# Reshaping a nanobody against the archaeal protein MMALV_00410

The target was the UPF0147 protein MMALV_00410: MADKIKQIADAMDMLAEDTSVPRNIRKGATDAKARLLDTKDAMDVRCAGAINILDDLANDPNIPLQARTLIWQIISQLETVAKGN

The starting binder was a 122-residue nanobody: EVQVVESGGGLVQPGGSLRLSCAASGFTSGTTILPMGWYRQAPGNQHERVAIILGLGRTRYPDSVKGRFTISRDNAKNTGYLQMNSLKSEDTAVYYCATHAIDSGNNPYEYWGQGTQVTVSS

Predicted structure:
């Protein structure tokens, strides 16, 4: 579980640090990571919040195709974590 | 070769309904199928996503179609559907299906169909 959360957070960092991706998308990735790591909430609530942020980014009409695909991969991993808890 | 094919478009009067289908095929062994989404584009506009269904069945819709459109998926057939009810003239567009996958080597892919025309006119 903790290793999976770290893997997901690292993927969010990769997106947040990719300068080929628009600034609003990079900021959104940072926000999603912060939401995931906010231990004040239960894991399913944290994952759902991060998923909502990421889906909004994937729906941005200016997002590069490769970034959108990475976001959907991250969302899939978050769904698995939310269900496994 | 992966193929994504939309069908079910056509001409319908305001207030009518259409059901679109999205058949995806040709994925290699070990491919994980991820979200499937429906997008539309009218001339002169950017693509607008009108529905998405995530890998575990979660759905999301923009306010412009919420309550009127319903996305579903038959995982056994790799086929997605968009039920469009209470259609309005502003729903006139080419509708595209997009599906996302990850191959056995963990490489992500996104595939788009050719589009199906939906025309809402009296």
């Amino acid at each position: 579980m903790a290793d999976k959360i770290k893997q997901i957070a690292d993927a969010m960092d990769m997106l947040a640090e990719d300068t080929s991706v628009p600034r609003n998308i990079r900021k959104g990735a940072t926000d999603a990571k912060a939401r995931l790591l906010d231990t004040k909430d239960a894991m399913d609530v944290r994952c759902a919040g991060a998923i909502n942020i990421l889906d909004d980014l994937a729906n941005d009409p200016n997002i590069p195709l490769q970034a959108r695909t990475l976001i959907w991969q991250i969302i899939s991993q978050l769904e698995t974590v939310a269900k496994g808890n | 070769e992966v193929q994504v094919v939309e069908s079910g478009g056509g001409l319908v009067q305001p207030g009518g309904s259409l059901r679109l289908s999205c058949a995806a095929s040709g994925f290699t062994s070990g491919t994980t199928i991820l979200p499937m989404g429906w997008y539309r584009q009218a001339p002169g506009n950017q693509h607008e996503r009108v529905a998405i269904i995530l890998g575990l069945g979660r759905t999301r819709y923009p306010d412009s179609v919420k309550g009127r459109f319903t996305i579903s998926r038959d995982n056994a057939k790799n086929t997605g559907y968009l039920q469009m009810n209470s259609l309005k003239s502003e729903d006139t567009a080419v509708y595209y299906c997009a599906t996302h996958a990850i191959d056995s080597g963990n490489n992500p892919y996104e595939y788009w169909g050719q589009g199906t025309q939906v025309t809402v006119s009296s």

The site lay on the target's helices, with W72 and Q73 in the middle. The nanobody's CDR2 loop faced target N52, D55, D56, E79 and K83, while CDR3 reached target R68 and T69. Numbering runs sequentially along each chain, without an antibody scheme.

All structures and binding effects here are a prediction model's informed guesses, not measurements. Each design made replacements in the template, meaning the best binder so far.

## CDR3 beside target T69

Variant P108G was predicted to be strongly affinity-enhancing. Proline had rested against target T69, whereas glycine only grazed it and L65. Binder H100 gained a hydrogen bond to target T69, and binder E110 settled against target R68, so removing the ring may have helped its neighbours fit. This became the template.

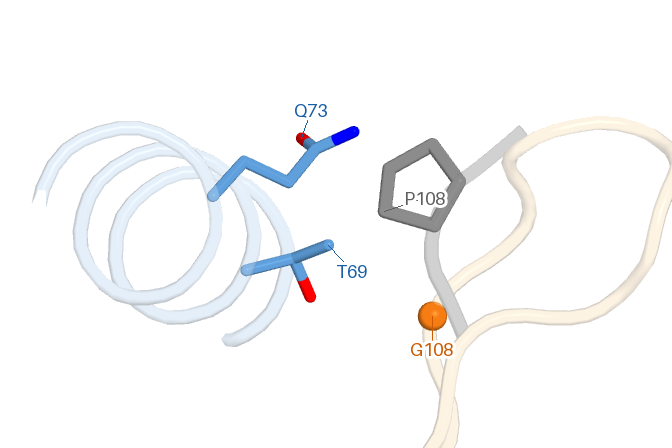
P108G near target T69 and Q73, with the old side chain gray, the new one orange and target residues blue. Throughout, dashed lines are the polar contacts of just the one model drawn; a bond that most other predictions lack is treated as absent in the text.

## CDR2 and the acidic patches

I'd call L56E with R58W a predicted winner for binding. Arginine's hydrogen bond to target N52 gave way to a broad tryptophan ring against target I51, D55 and E79, plus a backbone bond to E79. The new glutamate added contact with target K83. Either replacement could have driven the gain, and both were carried forward.

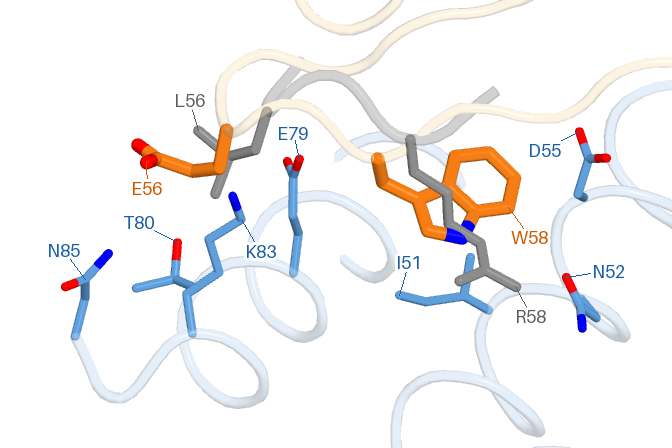
R58W and L56E among target I51, N52, D55, E79 and K83.

The modelled effect of R60F, I102L and N106R on binding was strongly negative. Phenylalanine lay against target I51 and D55 but could not reproduce arginine's salt bridges to D55 and D56. Binder L102 also lost target T69, and binder R106 only brushed target Q73. The missing charge at 60 was a plausible cause, though not an isolated one.

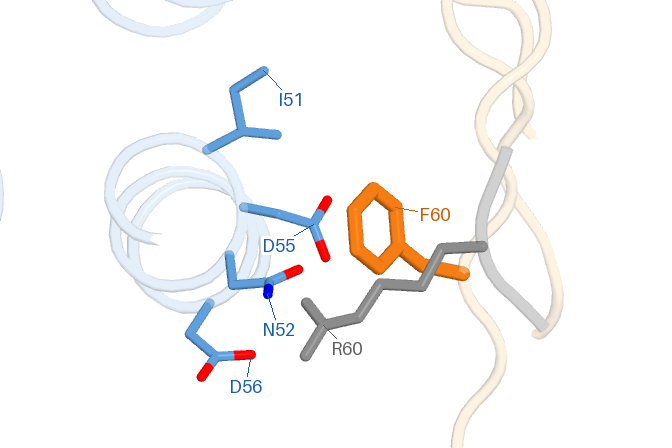
R60F beside target I51, N52, D55 and D56.

Placed in the template, I52N, G55W and R60D seemed highly unfavorable to predicted binding. No reliable pose emerged, leaving the new contacts unknown. Binder I52 had covered target W72, and an aspartate at 60 would presumably repel the target aspartates that arginine had paired with.

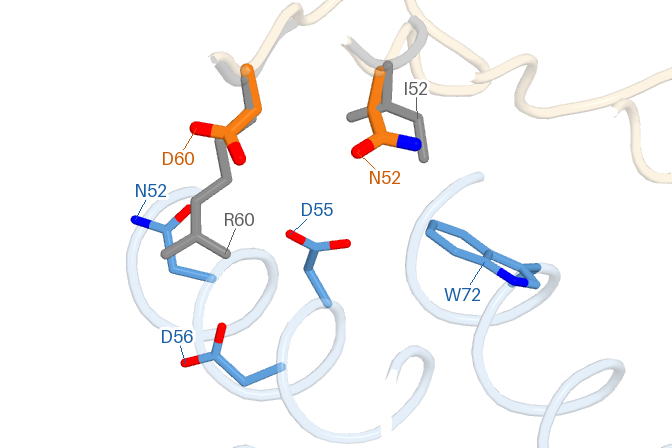
R60D and I52N laid onto the earlier pose, near target N52, D55, D56 and W72.

## Along the helix from target L65 to E79

The variant with P35S and E110D was predicted to be sharply affinity-lowering, and its placement was uncertain. Binder P35 had touched target W72, and binder E110 had formed a salt bridge with target R68. Serine is more polar than proline, and aspartate has less reach than glutamate, so either could have mattered.

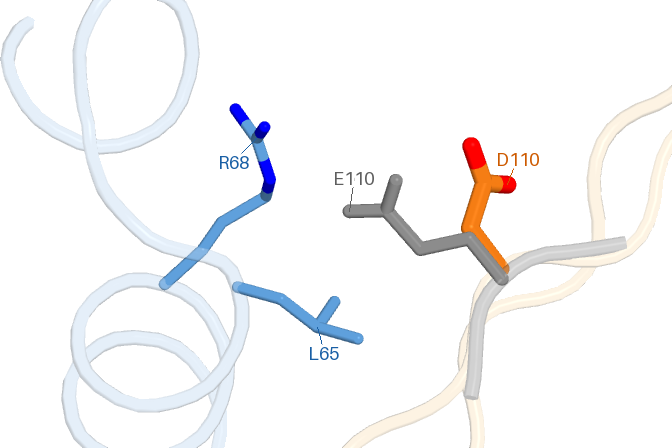
E110D laid onto the earlier pose, beside target L65 and R68.

I'd call G57K with G108I a heavy loser for modelled binding. Lysine found no stable partner, giving up glycine's backbone bond to target E79. Isoleucine filled space against target L65, Q66 and T69, but binder L34 came away from target W72 and Q73.

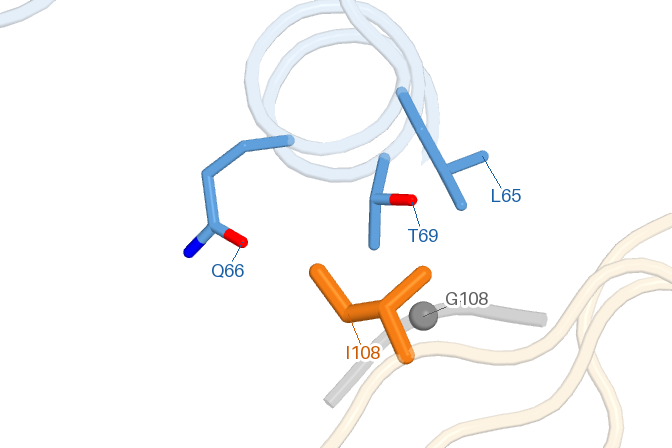
G108I against target L65, Q66 and T69.

The computed effect of L54A alone on binding was strongly negative. Leucine had nestled against target W72, I75 and E79, while alanine scarcely reached E79. Binder E56 and G57 also lost their backbone bonds to the target, suggesting that leucine's bulk had braced this version of the loop.

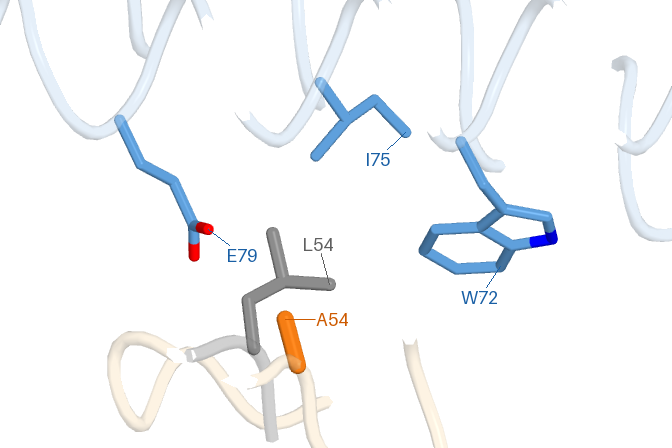
L54A near target W72, I75 and E79.

## Around the CDR2 turn

G55S and R60L together seemed very unfavorable to predicted binding. There was no trustworthy pose to inspect, but leucine could not have kept arginine's salt bridges to target D55 and D56.

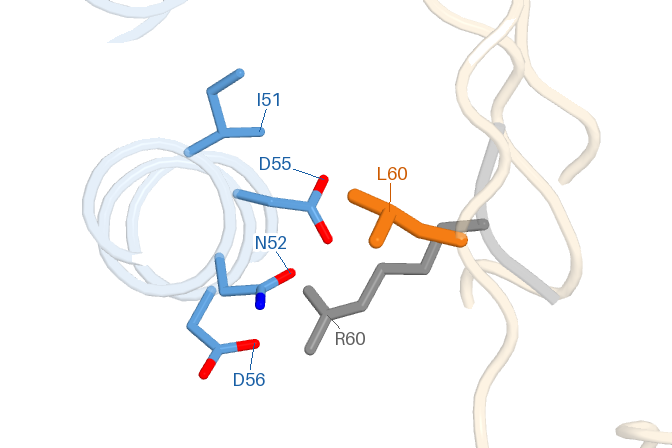
R60L near target I51, N52, D55 and D56.

The variant combining L54A, G55L and I102V was predicted to be affinity-enhancing and became the template. Alanine again made only faint contact, but binder L55 now leaned on target S76 and bonded through its backbone to target E79. Valine kept contact with target T69 while dropping Q73, and binder W58 reached target W72. Since L54A alone had fared badly, its companions apparently compensated, perhaps by moving the loop's supporting bulk one position along.

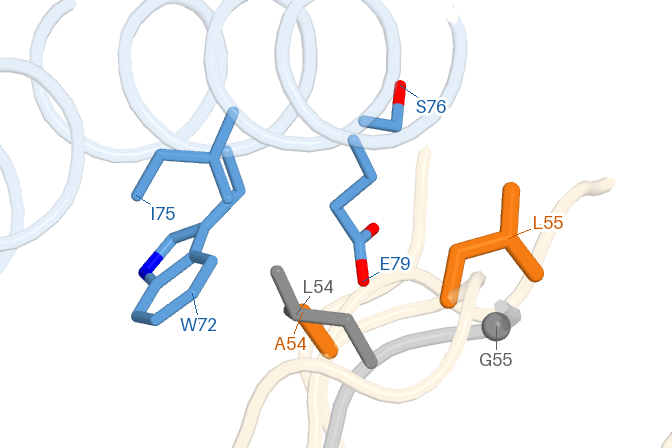
L54A and G55L beside target W72, I75, S76 and E79.

## The edges at target Q66 and K83

I'd call the reversion G108P a big loser for predicted binding. Proline pressed on target L65, Q66 and T69 but gave up glycine's backbone bond to Q66. Binder L55 and E56 also lost backbone bonds to target E79, hinting at a shift across the interface.

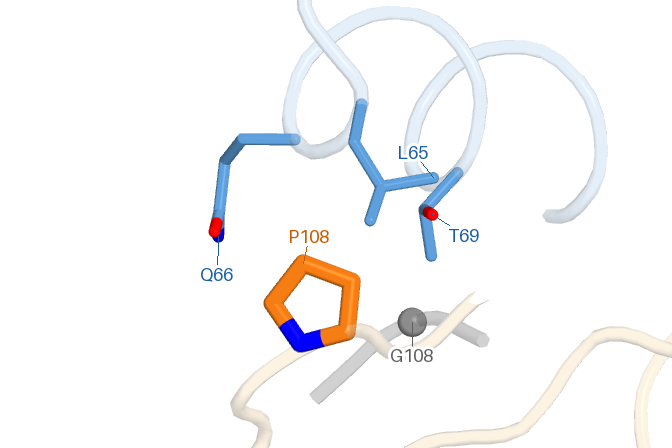
G108P against target L65, Q66 and T69.

The expected effect of P35A, E56A and G108P on binding was neutral, and the template stayed. Binder A35 still touched target W72, binder A56 lost target K83, and proline again gave up the bond to target Q66. Binder L34 and H100 regained contact with target Q73 and W72, respectively, but the contacts did not clearly explain why proline was tolerated here.

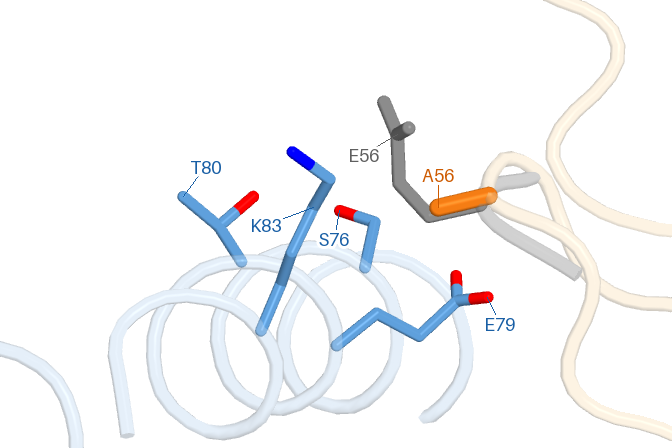
E56A near target S76, E79, T80 and K83.

In the template, E56N seemed inconsequential for predicted binding and was not kept. Asparagine lost the salt bridge to target K83, retained the backbone bonds to target E79 and K83, and added a hydrogen bond to the backbone of target S76.

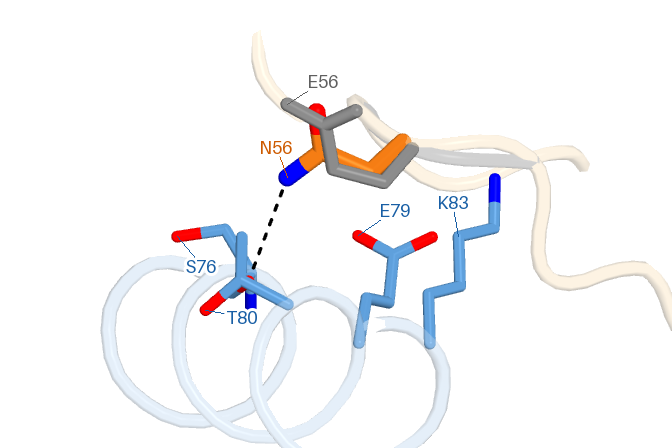
E56N beside target S76, E79, T80 and K83.

The variant with E56A and N106G was predicted to be affinity-preserving, leaving the template unchanged. Alanine kept both backbone bonds without the salt bridge, suggesting that the main chain mattered more than charge at 56. Glycine shed hydrogen bonds to target Q66 and Q73 at no evident net cost.

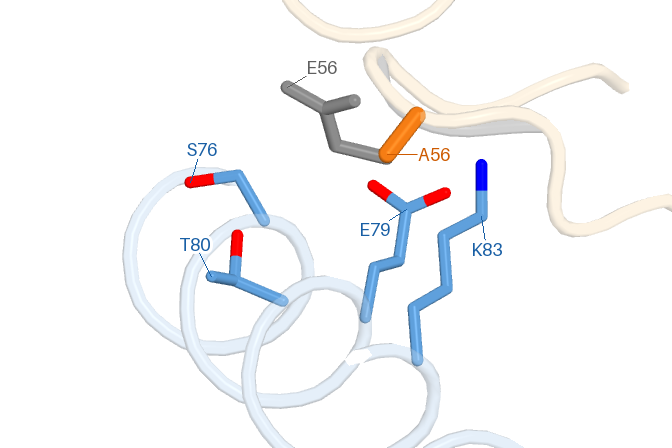
E56A with target S76, E79, T80 and K83.

## Across the three loops

I'd call L34F, G57L and G108S a severe loss for computed binding. Each gained something locally: phenylalanine reached target S76, leucine lay against target E79 and K83, and serine bonded to target T69. However, position 108 lost its backbone bond to target Q66, and binder E56 and W58 lost packing against target E79. The larger residues may have disturbed the existing fit.

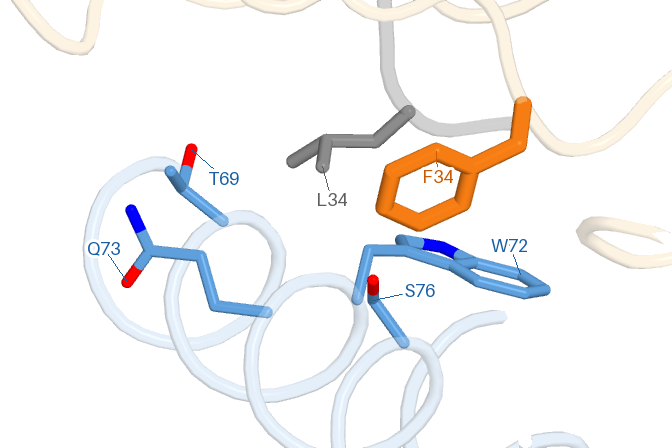
L34F among target T69, W72, Q73 and S76.

The predicted effect of R60Y with G108L on binding was strongly negative, with no dependable pose. Tyrosine removed the charge that had paired with target D55 and D56, while leucine added bulk where glycine had approached target Q66. Their contributions could not be separated.

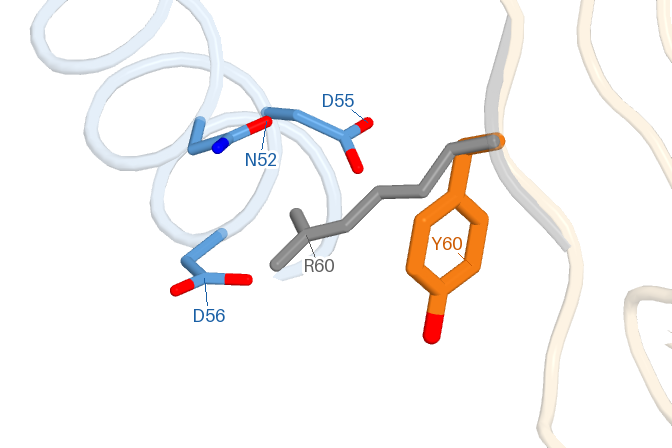
R60Y laid onto the earlier pose, near target N52, D55 and D56.

## CDR2 around target E79

E56Q with W58R seemed highly unfavorable to modelled binding. Arginine made a salt bridge to target E79 but surrendered tryptophan's spread across target I51, D55, W72 and E79. Binder positions 55 through 58 all lost their backbone bonds to target E79. Since 56 had tolerated other replacements, losing tryptophan was the likelier cause.

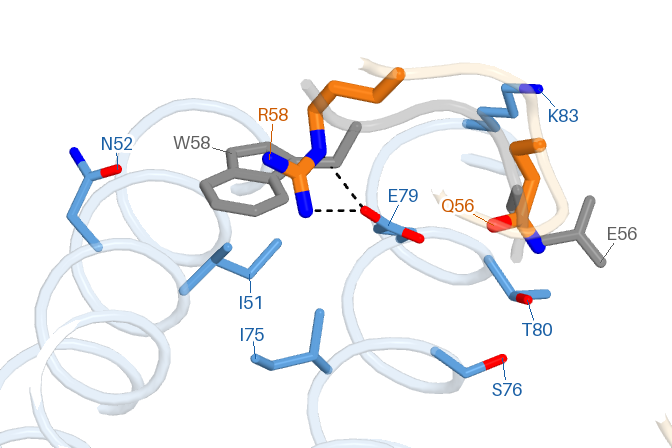
W58R and E56Q among target I51, N52, I75, E79 and K83.

Variant L55Y was predicted to be steeply affinity-lowering. Tyrosine merely skimmed target E79, losing both leucine's backbone bond there and its contact with target S76. The long, rigid ring probably could not sit where the branched side chain had.

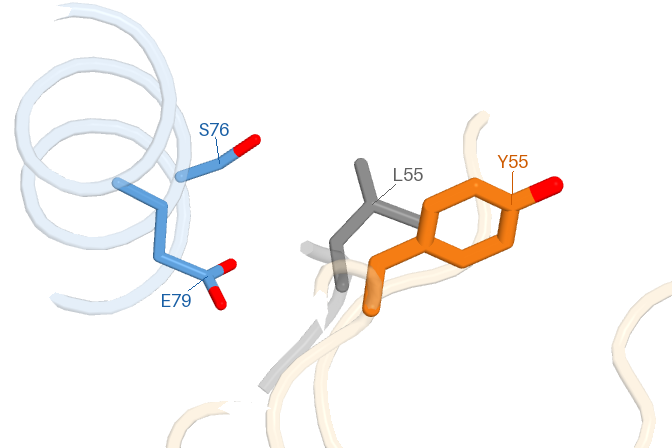
L55Y beside target S76 and E79.

## The whole interface

The best design carried L54A, G55L, L56E, R58W, I102V and P108G, and was predicted to bind far better than the starting nanobody, with a confidently modelled interface.

Its sequence was: EVQVVESGGGLVQPGGSLRLSCAASGFTSGTTILPMGWYRQAPGNQHERVAIIALEGWTRYPDSVKGRFTISRDNAKNTGYLQMNSLKSEDTAVYYCATHAVDSGNNGYEYWGQGTQVTVSS

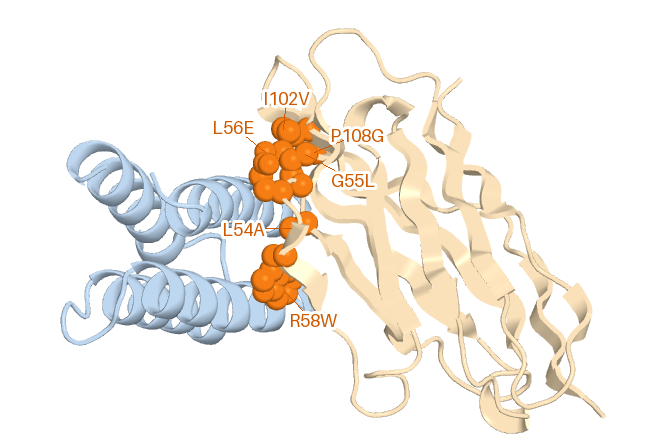
The final complex, with the target pale blue, the binder pale orange and side chains that differ from the start as orange spheres.

The predictions favored a CDR2 whose backbone at positions 55 through 58 gripped target E79, with leucine at 55, glycine at 57 and tryptophan at 58. Position 56 accepted glutamate, asparagine or alanine. Binder R49 and R60 supplied positive charge for the target's aspartates, while nonpolar binder L34, P35 and I52 surrounded target W72. In CDR3, the favored arrangement had glycine at 108, H100 and V102 against target T69, and E110 paired with target R68.

The predictions argued against tyrosine at 55, shrinking 54 on its own and, in most settings, anything larger than glycine at 108. Every design that replaced R60 also fared much worse, though each carried other replacements. Above all, a new side-chain contact was usually a poor trade for the backbone hydrogen bonds around target E79.